Mutating a minibinder against a Hymenobacter amidase

The target is N-acetylmuramoyl-L-alanine amidase from Hymenobacter.

Target sequence: MRKLRRIIVHFTGAAATQSVPSILNYWKTAHPTWKGRPGYHVIVEPNGTAHRLQPDADYTNGVAGFNLTALHVCFIGNGAMTQAQAATIIKRIHHWLKLYGPLDVCGHRDLSPDRNGDGIITPNEWVKACPGFDVRPWWAGVLAGEKNCKA

Starting binder: SKEDKKELKELKKKRKELKKAFKEYKKNKKKLSKKEKKKQLLALKEQFIKLNERVFKALKRIKDKKLRKKFKNVSKKAEEYLEELDEEIYEVQ

Predicted starting complex, target first:
Amino acid sequence: MRKLRRIIVHFTGAAATQSVPSILNYWKTAHPTWKGRPGYHVIVEPNGTAHRLQPDADYTNGVAGFNLTALHVCFIGNGAMTQAQAATIIKRIHHWLKLYGPLDVCGHRDLSPDRNGDGIITPNEWVKACPGFDVRPWWAGVLAGEKNCKA
Amino acid sequence: SKEDKKELKELKKKRKELKKAFKEYKKNKKKLSKKEKKKQLLALKEQFIKLNERVFKALKRIKDKKLRKKFKNVSKKAEEYLEELDEEIYEVQ
Repeated sequence: MRKLRRIIVHFTGAAATQSVPSILNYWKTAHPTWKGRPGYHVIVEPNGTAHRLQPDADYTNGVAGFNLTALHVCFIGNGAMTQAQAATIIKRIHHWLKLYGPLDVCGHRDLSPDRNGDGIITPNEWVKACPGFDVRPWWAGVLAGEKNCKA
Repeated sequence: SKEDKKELKELKKKRKELKKAFKEYKKNKKKLSKKEKKKQLLALKEQFIKLNERVFKALKRIKDKKLRKKFKNVSKKAEEYLEELDEEIYEVQ
């Protein structure tokens, strides 16, 4: 088993209606050097249906330079998760933490040098940055909600 | 700004230097032990990651759309090398 450090959350950045086969075909044409390796371990449809694309023991090409130590989960969309997608991803993250112990749960954009928040990124650039929201405070809120009764 | 255009030039130069170093690794890797391969690949990977961090730091300051696109292209090319490096590291292990 490879040494894991992170669980990374993504969106596809494409229409919520995009199918899993269409995404797989996109990787073949856009990333021929991947030689069939998918970008993520799990993809989640707007209705919450999860598709397993790669065993946990093998890496995927979700974030260049961080992939050998990461598990990747992605929702299909270019905006906010549906409620069903959020539920499925929360369950997936808990499952991985149970299997592999404490891992850094973060988003694709958390691995950029500007994550510390004092820099000025235009709203359009930030909104488009995968996965379209800040995963760390979101996950902290999920954990707090489970412990402290929701507002 | 002049400072941002200078940084872009420095980043392109560094990317080219790292590309050359990776090309030399690929030419000579059959002569290297598994330990030496891993050491060289991890060093290259670390330098490409630092290059990408410099790009993202610059993008925090830059508002000009054309200049931002040039910085993003430096990052895109560096990430292609990082994917190749991960493949090489995985195969060495």

All structures and outcomes here are computational: a prediction, not an assay, decided each verdict.

The first design put Asn52Leu + Tyr90Pro into the binder. Versus the starting incumbent, it was predicted to be a far weaker binder, and the model could not place it reliably. Asn52, in helix 2, had no lasting target contact, but Tyr90, in helix 3, had hydrogen-bonded to target Asp58 and rested against target Tyr59 and Leu68. Proline cannot make that bond and may have distorted the helix.

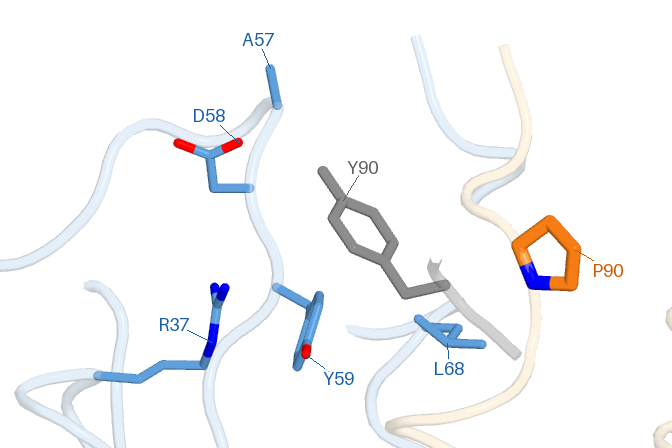
Tyr90Pro near target Asp58, Tyr59 and Leu68, with the old side chain gray, the new one orange and target residues blue. The close-ups each come from a single predicted structure, whose polar contacts are dashed; some don't hold up in repeat predictions, and the text doesn't count them.

What Arg54Glu + Leu82Ala did to predicted binding was reduce it sharply, leaving no dependable complex. Arg54 had sat outside the interface, while Leu82, in helix 3, had covered target Ala64 and Gly65. Such small residues leave room for a partner's side chain, and alanine may have been too short to fill it.

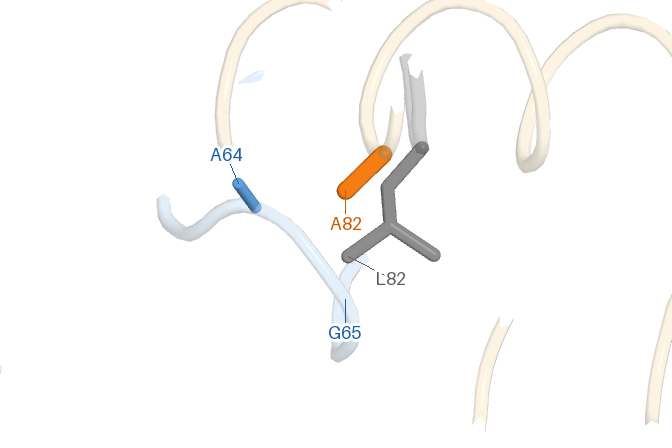
Leu82Ala beside target Ala64 and Gly65.

In the modelled complex, Leu59Arg + Asp86Asn bound far less favorably than the incumbent, with no convincing placement. Binder Leu59 had made no regular target contact, and Asp86 had leaned on target Leu68. Either removing the acid or burdening a greasy position with a charge could have been responsible.

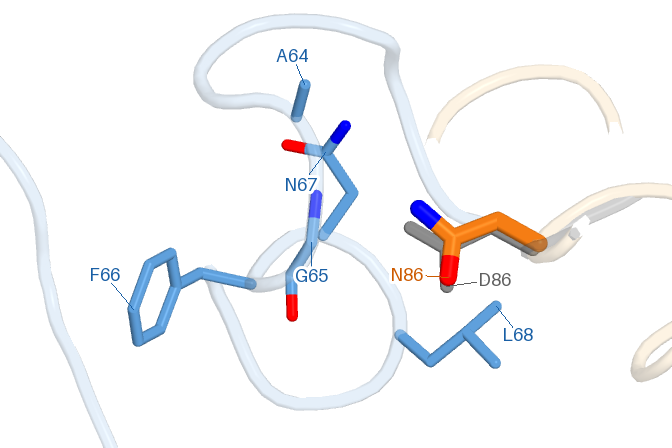
Asp86Asn, overlaid on the earlier pose, near target residues Ala64 to Leu68.

Versus the incumbent, Ile49Leu + Lys57Arg was predicted to be the stronger binder, and it took over. In helix 2, Ile49 had only grazed target Gly65, whereas leucine settled against target Phe66. Neither residue at 57 engaged the target, so the new hydrophobic contact seemed the likelier cause.

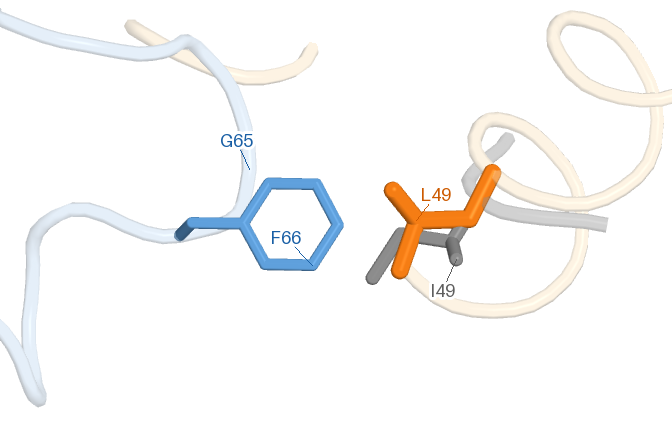
Ile49Leu beside target Gly65 and Phe66.

Glu53Phe + Asp86Phe cut predicted binding drastically, and no trustworthy arrangement emerged. Glu53 had touched target Pro113, and Asp86 target Leu68. Rings might seem to suit those nonpolar partners, but one or both may have been too bulky.

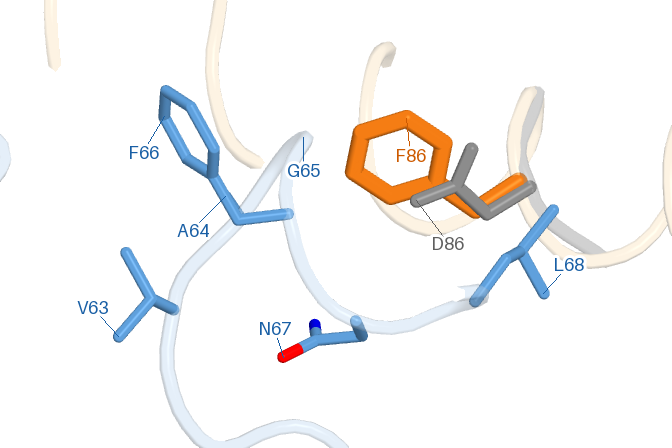
Asp86Phe, overlaid on the earlier pose, near target residues Val63 to Leu68.

Arg57Lys + Glu83Leu was computed to bind about as favorably as the incumbent, which stayed. Position 57 remained out of contact. Leu83, in helix 3, gave up glutamate's hydrogen bond to target Trp34 but nestled against target Trp34, Asn61 and Ala64, while binder Asp86 gained a bond to the target's Gly65 backbone. These changes may have canceled out.

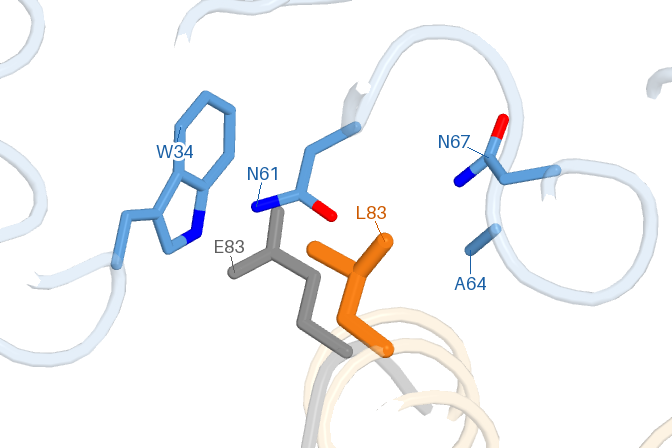
Glu83Leu among target Trp34, Asn61, Ala64 and Asn67.

Versus the incumbent, Lys45Glu + Asp86Gln was expected to be the weaker binder. Lys45, in helix 2, had hydrogen-bonded to the target's Gly65 backbone, but glutamate, which cannot donate such a bond, only brushed that residue. Binder Glu83 also lost touch with target Ala64. Gln86 added bonds to target Asn61 and Asn67, apparently too little compensation.

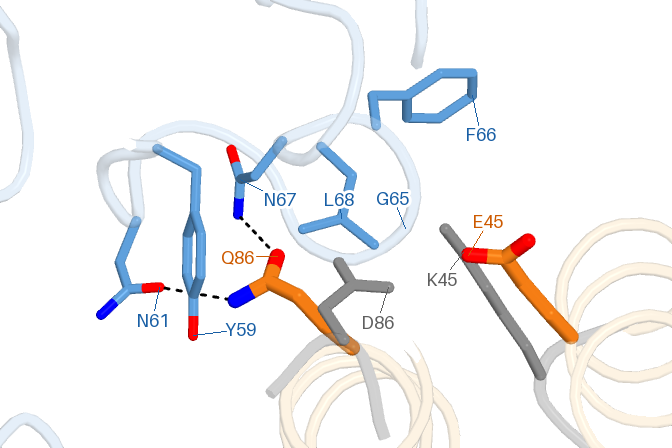
Asp86Gln and Lys45Glu with target Asn61, Gly65, Asn67 and Leu68.

The computed effect of Glu53Gln + Arg57Tyr was to reduce binding. Gln53 lay against target Pro113 as glutamate had, and Tyr57 made glancing contact with target Asp114 where arginine had made none. The contacts did not explain the decline.

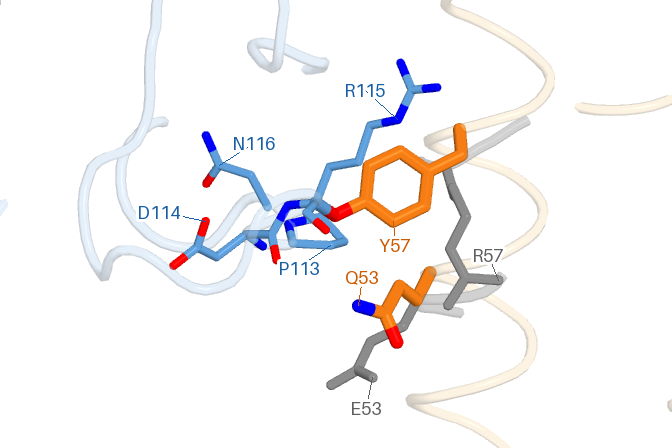
Arg57Tyr and Glu53Gln near target Pro113 and Asp114.

In the modelled complex, Phe56Leu + Asp86Thr bound much less favorably and found no credible position. Phe56, in helix 2, had lain against target Pro113, and leucine lacks the flat face that suits a proline ring. Threonine, replacing aspartate beside target Leu68, also fits helices poorly, so either mutation could have hurt.

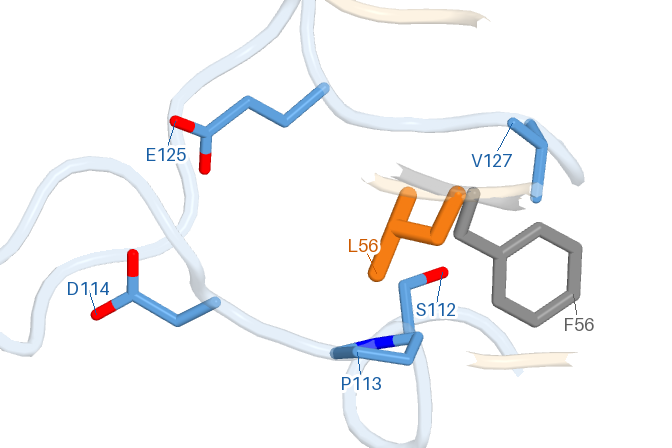
Phe56Leu, overlaid on the earlier pose, near target Pro113 and Val127.

Versus the incumbent, Arg57Ala + Tyr90Ser was predicted to be an equally good binder, and it was not kept. Ala57, like arginine, stayed clear of the target. Ser90 retained contact with target Tyr59 but lost target Asp58 and Leu68. Tyrosine thus looked dispensable, hinting that the first design had suffered from proline itself or from Asn52Leu.

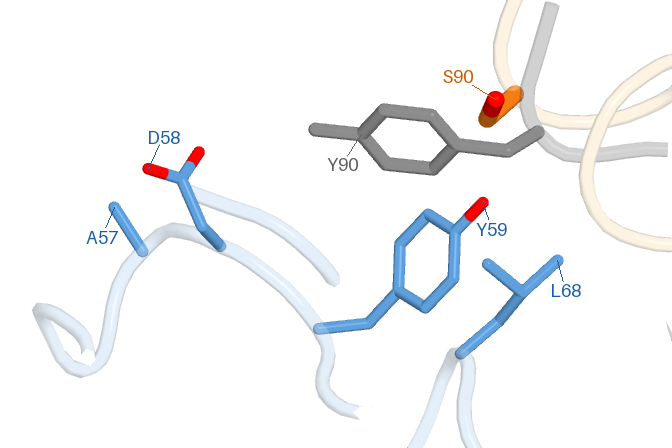
Tyr90Ser near target Asp58, Tyr59 and Leu68.

What Glu83Asp + Asp86Glu did to predicted binding was improve it, making this the incumbent. The binder shifted, and the longer Glu86, whose predecessor had only leaned on target Leu68, hydrogen-bonded to the target backbone from Gly65 to Leu68 and to the Asn67 side chain. Exposed backbone NH groups in a loop make good partners for a carboxylate. The shorter Asp83 kept the bond to target Trp34 and added one to target Thr33, while binder Glu87 regained a salt bridge with target Lys35. Neither mutation was tested alone.

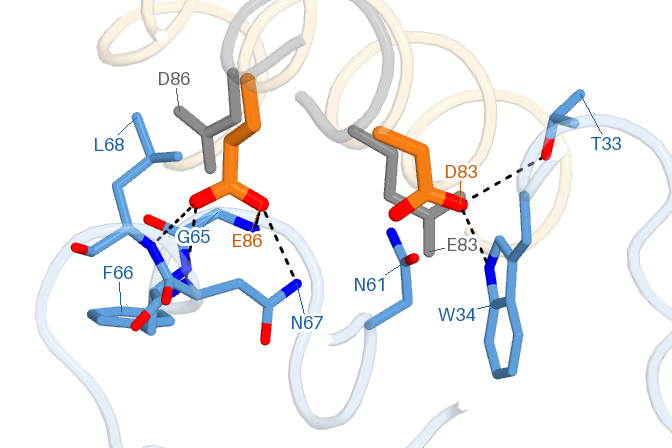
Asp86Glu and Glu83Asp with target Thr33, Trp34 and the Gly65 to Leu68 loop.

Asp83Gln + Glu86Met was computed to bind far less favorably than the new incumbent, and its placement was uncertain. Methionine could not reproduce Glu86's bonds to the target loop, and glutamine may have been too long for Asp83's spot by target Thr33 and Trp34.

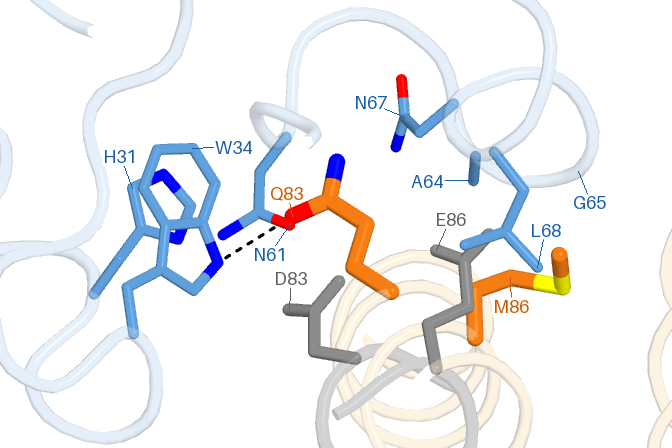
Glu86Met and Asp83Gln near target Trp34, Gly65, Asn67 and Leu68.

Versus the incumbent, Leu82Phe + Glu87Phe was expected to be much the weaker binder, with no reliable docking. Phe87 could not keep glutamate's salt bridge with target Lys35, and Phe82 may have crowded target Ala64 and Gly65, where leucine had fitted.

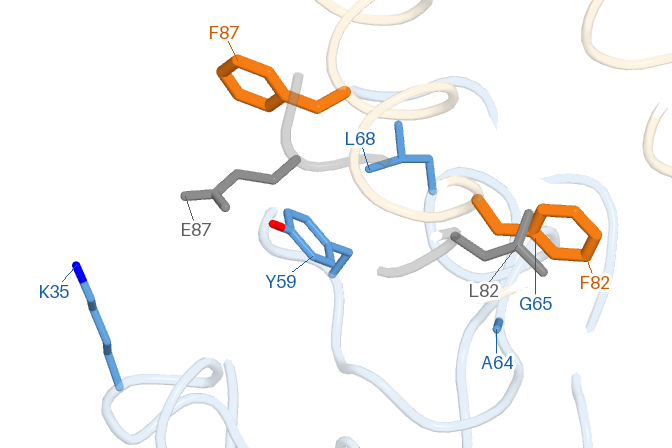
Leu82Phe and Glu87Phe near target Lys35, Ala64 and Gly65.

Asp83Met + Tyr90Ile lowered modelled binding steeply. Met83 touched target Trp34, Asn61 and Ala64 but lost aspartate's hydrogen bonds, and Ile90 kept target Tyr59 and Leu68 without bonding to target Asp58. The binder moved, bringing its Phe56 against target Ser112 and breaking its Glu87 salt bridge. Leu83 and Ser90 had each been tolerated earlier, so these positions may have grown more demanding in the pose adopted with Glu86.

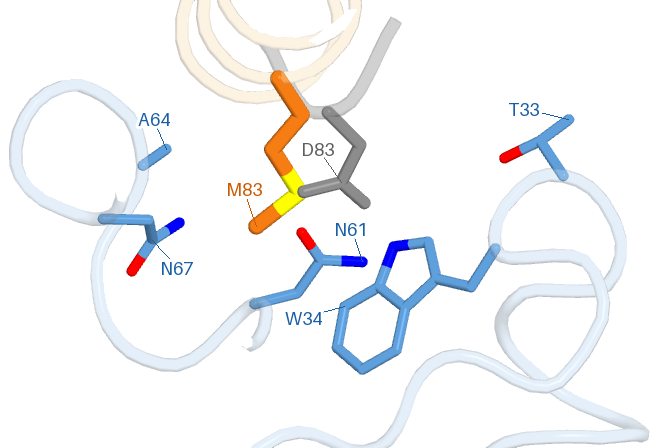
Asp83Met among target Thr33, Trp34, Asn61 and Ala64.

Glu53Ala + Glu87His was predicted to bind more favorably than the incumbent and replaced it. Ala53 kept only a trace of glutamate's contact with target Pro113. His87 stayed against target Lys35 without the salt bridge, and binder Asp83 drew closer to target Thr33. Shedding two negative charges may have helped, but the contacts offered no clear explanation.

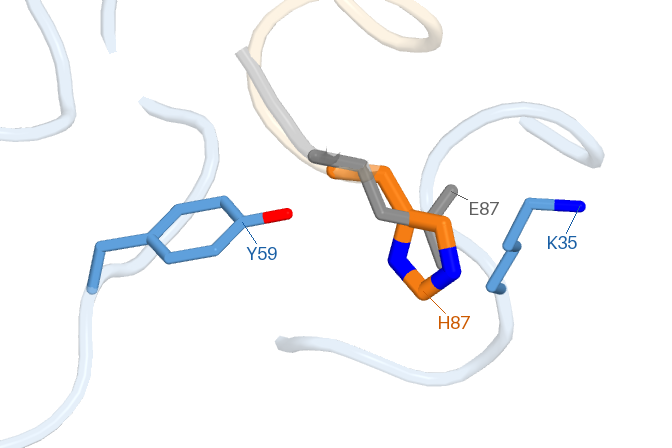
Glu87His beside target Lys35 and Tyr59.

That design was the best overall, predicted to bind far better than the start. It carried Ile49Leu + Glu53Ala + Lys57Arg + Glu83Asp + Asp86Glu + Glu87His.

Final binder: SKEDKKELKELKKKRKELKKAFKEYKKNKKKLSKKEKKKQLLALKEQFLKLNARVFRALKRIKDKKLRKKFKNVSKKAEEYLDELEHEIYEVQ

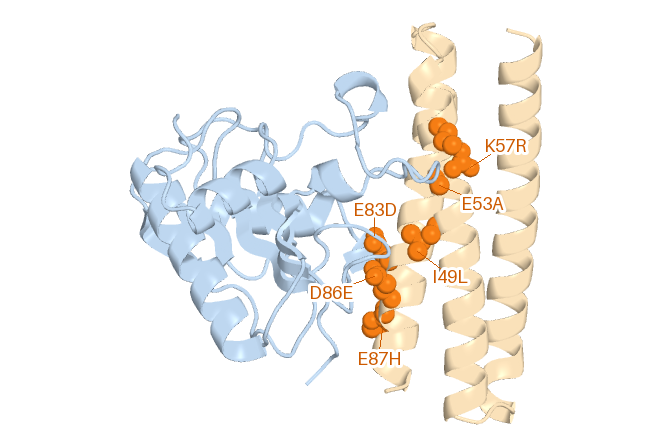
The final complex, with the target pale blue, the binder pale orange and side chains that differ from the start as orange spheres.

Although mutations always came in pairs, the predictions favor a binder built around the target's Ala64 to Leu68 loop. That means glutamate at binder position 86 to bond with the backbone, a donor such as Lys45 at target Gly65, and medium-sized hydrophobic side chains: Leu49 on target Phe66, Leu82 on target Ala64 and Gly65, and Ile89 on target Leu68. On the flanks, they favor a short acid at 83 for target Thr33 and Trp34, and the ring of Phe56 on target Pro113.

Binder position 57 accepted lysine, arginine or alanine, Tyr90 was replaceable in one setting, and position 87 did not need its salt bridge. The predictions argue against proline in helix 3, an acid at 45, much smaller or larger residues at 82, and uncharged residues at 86, each of which appeared only in designs expected to bind more weakly.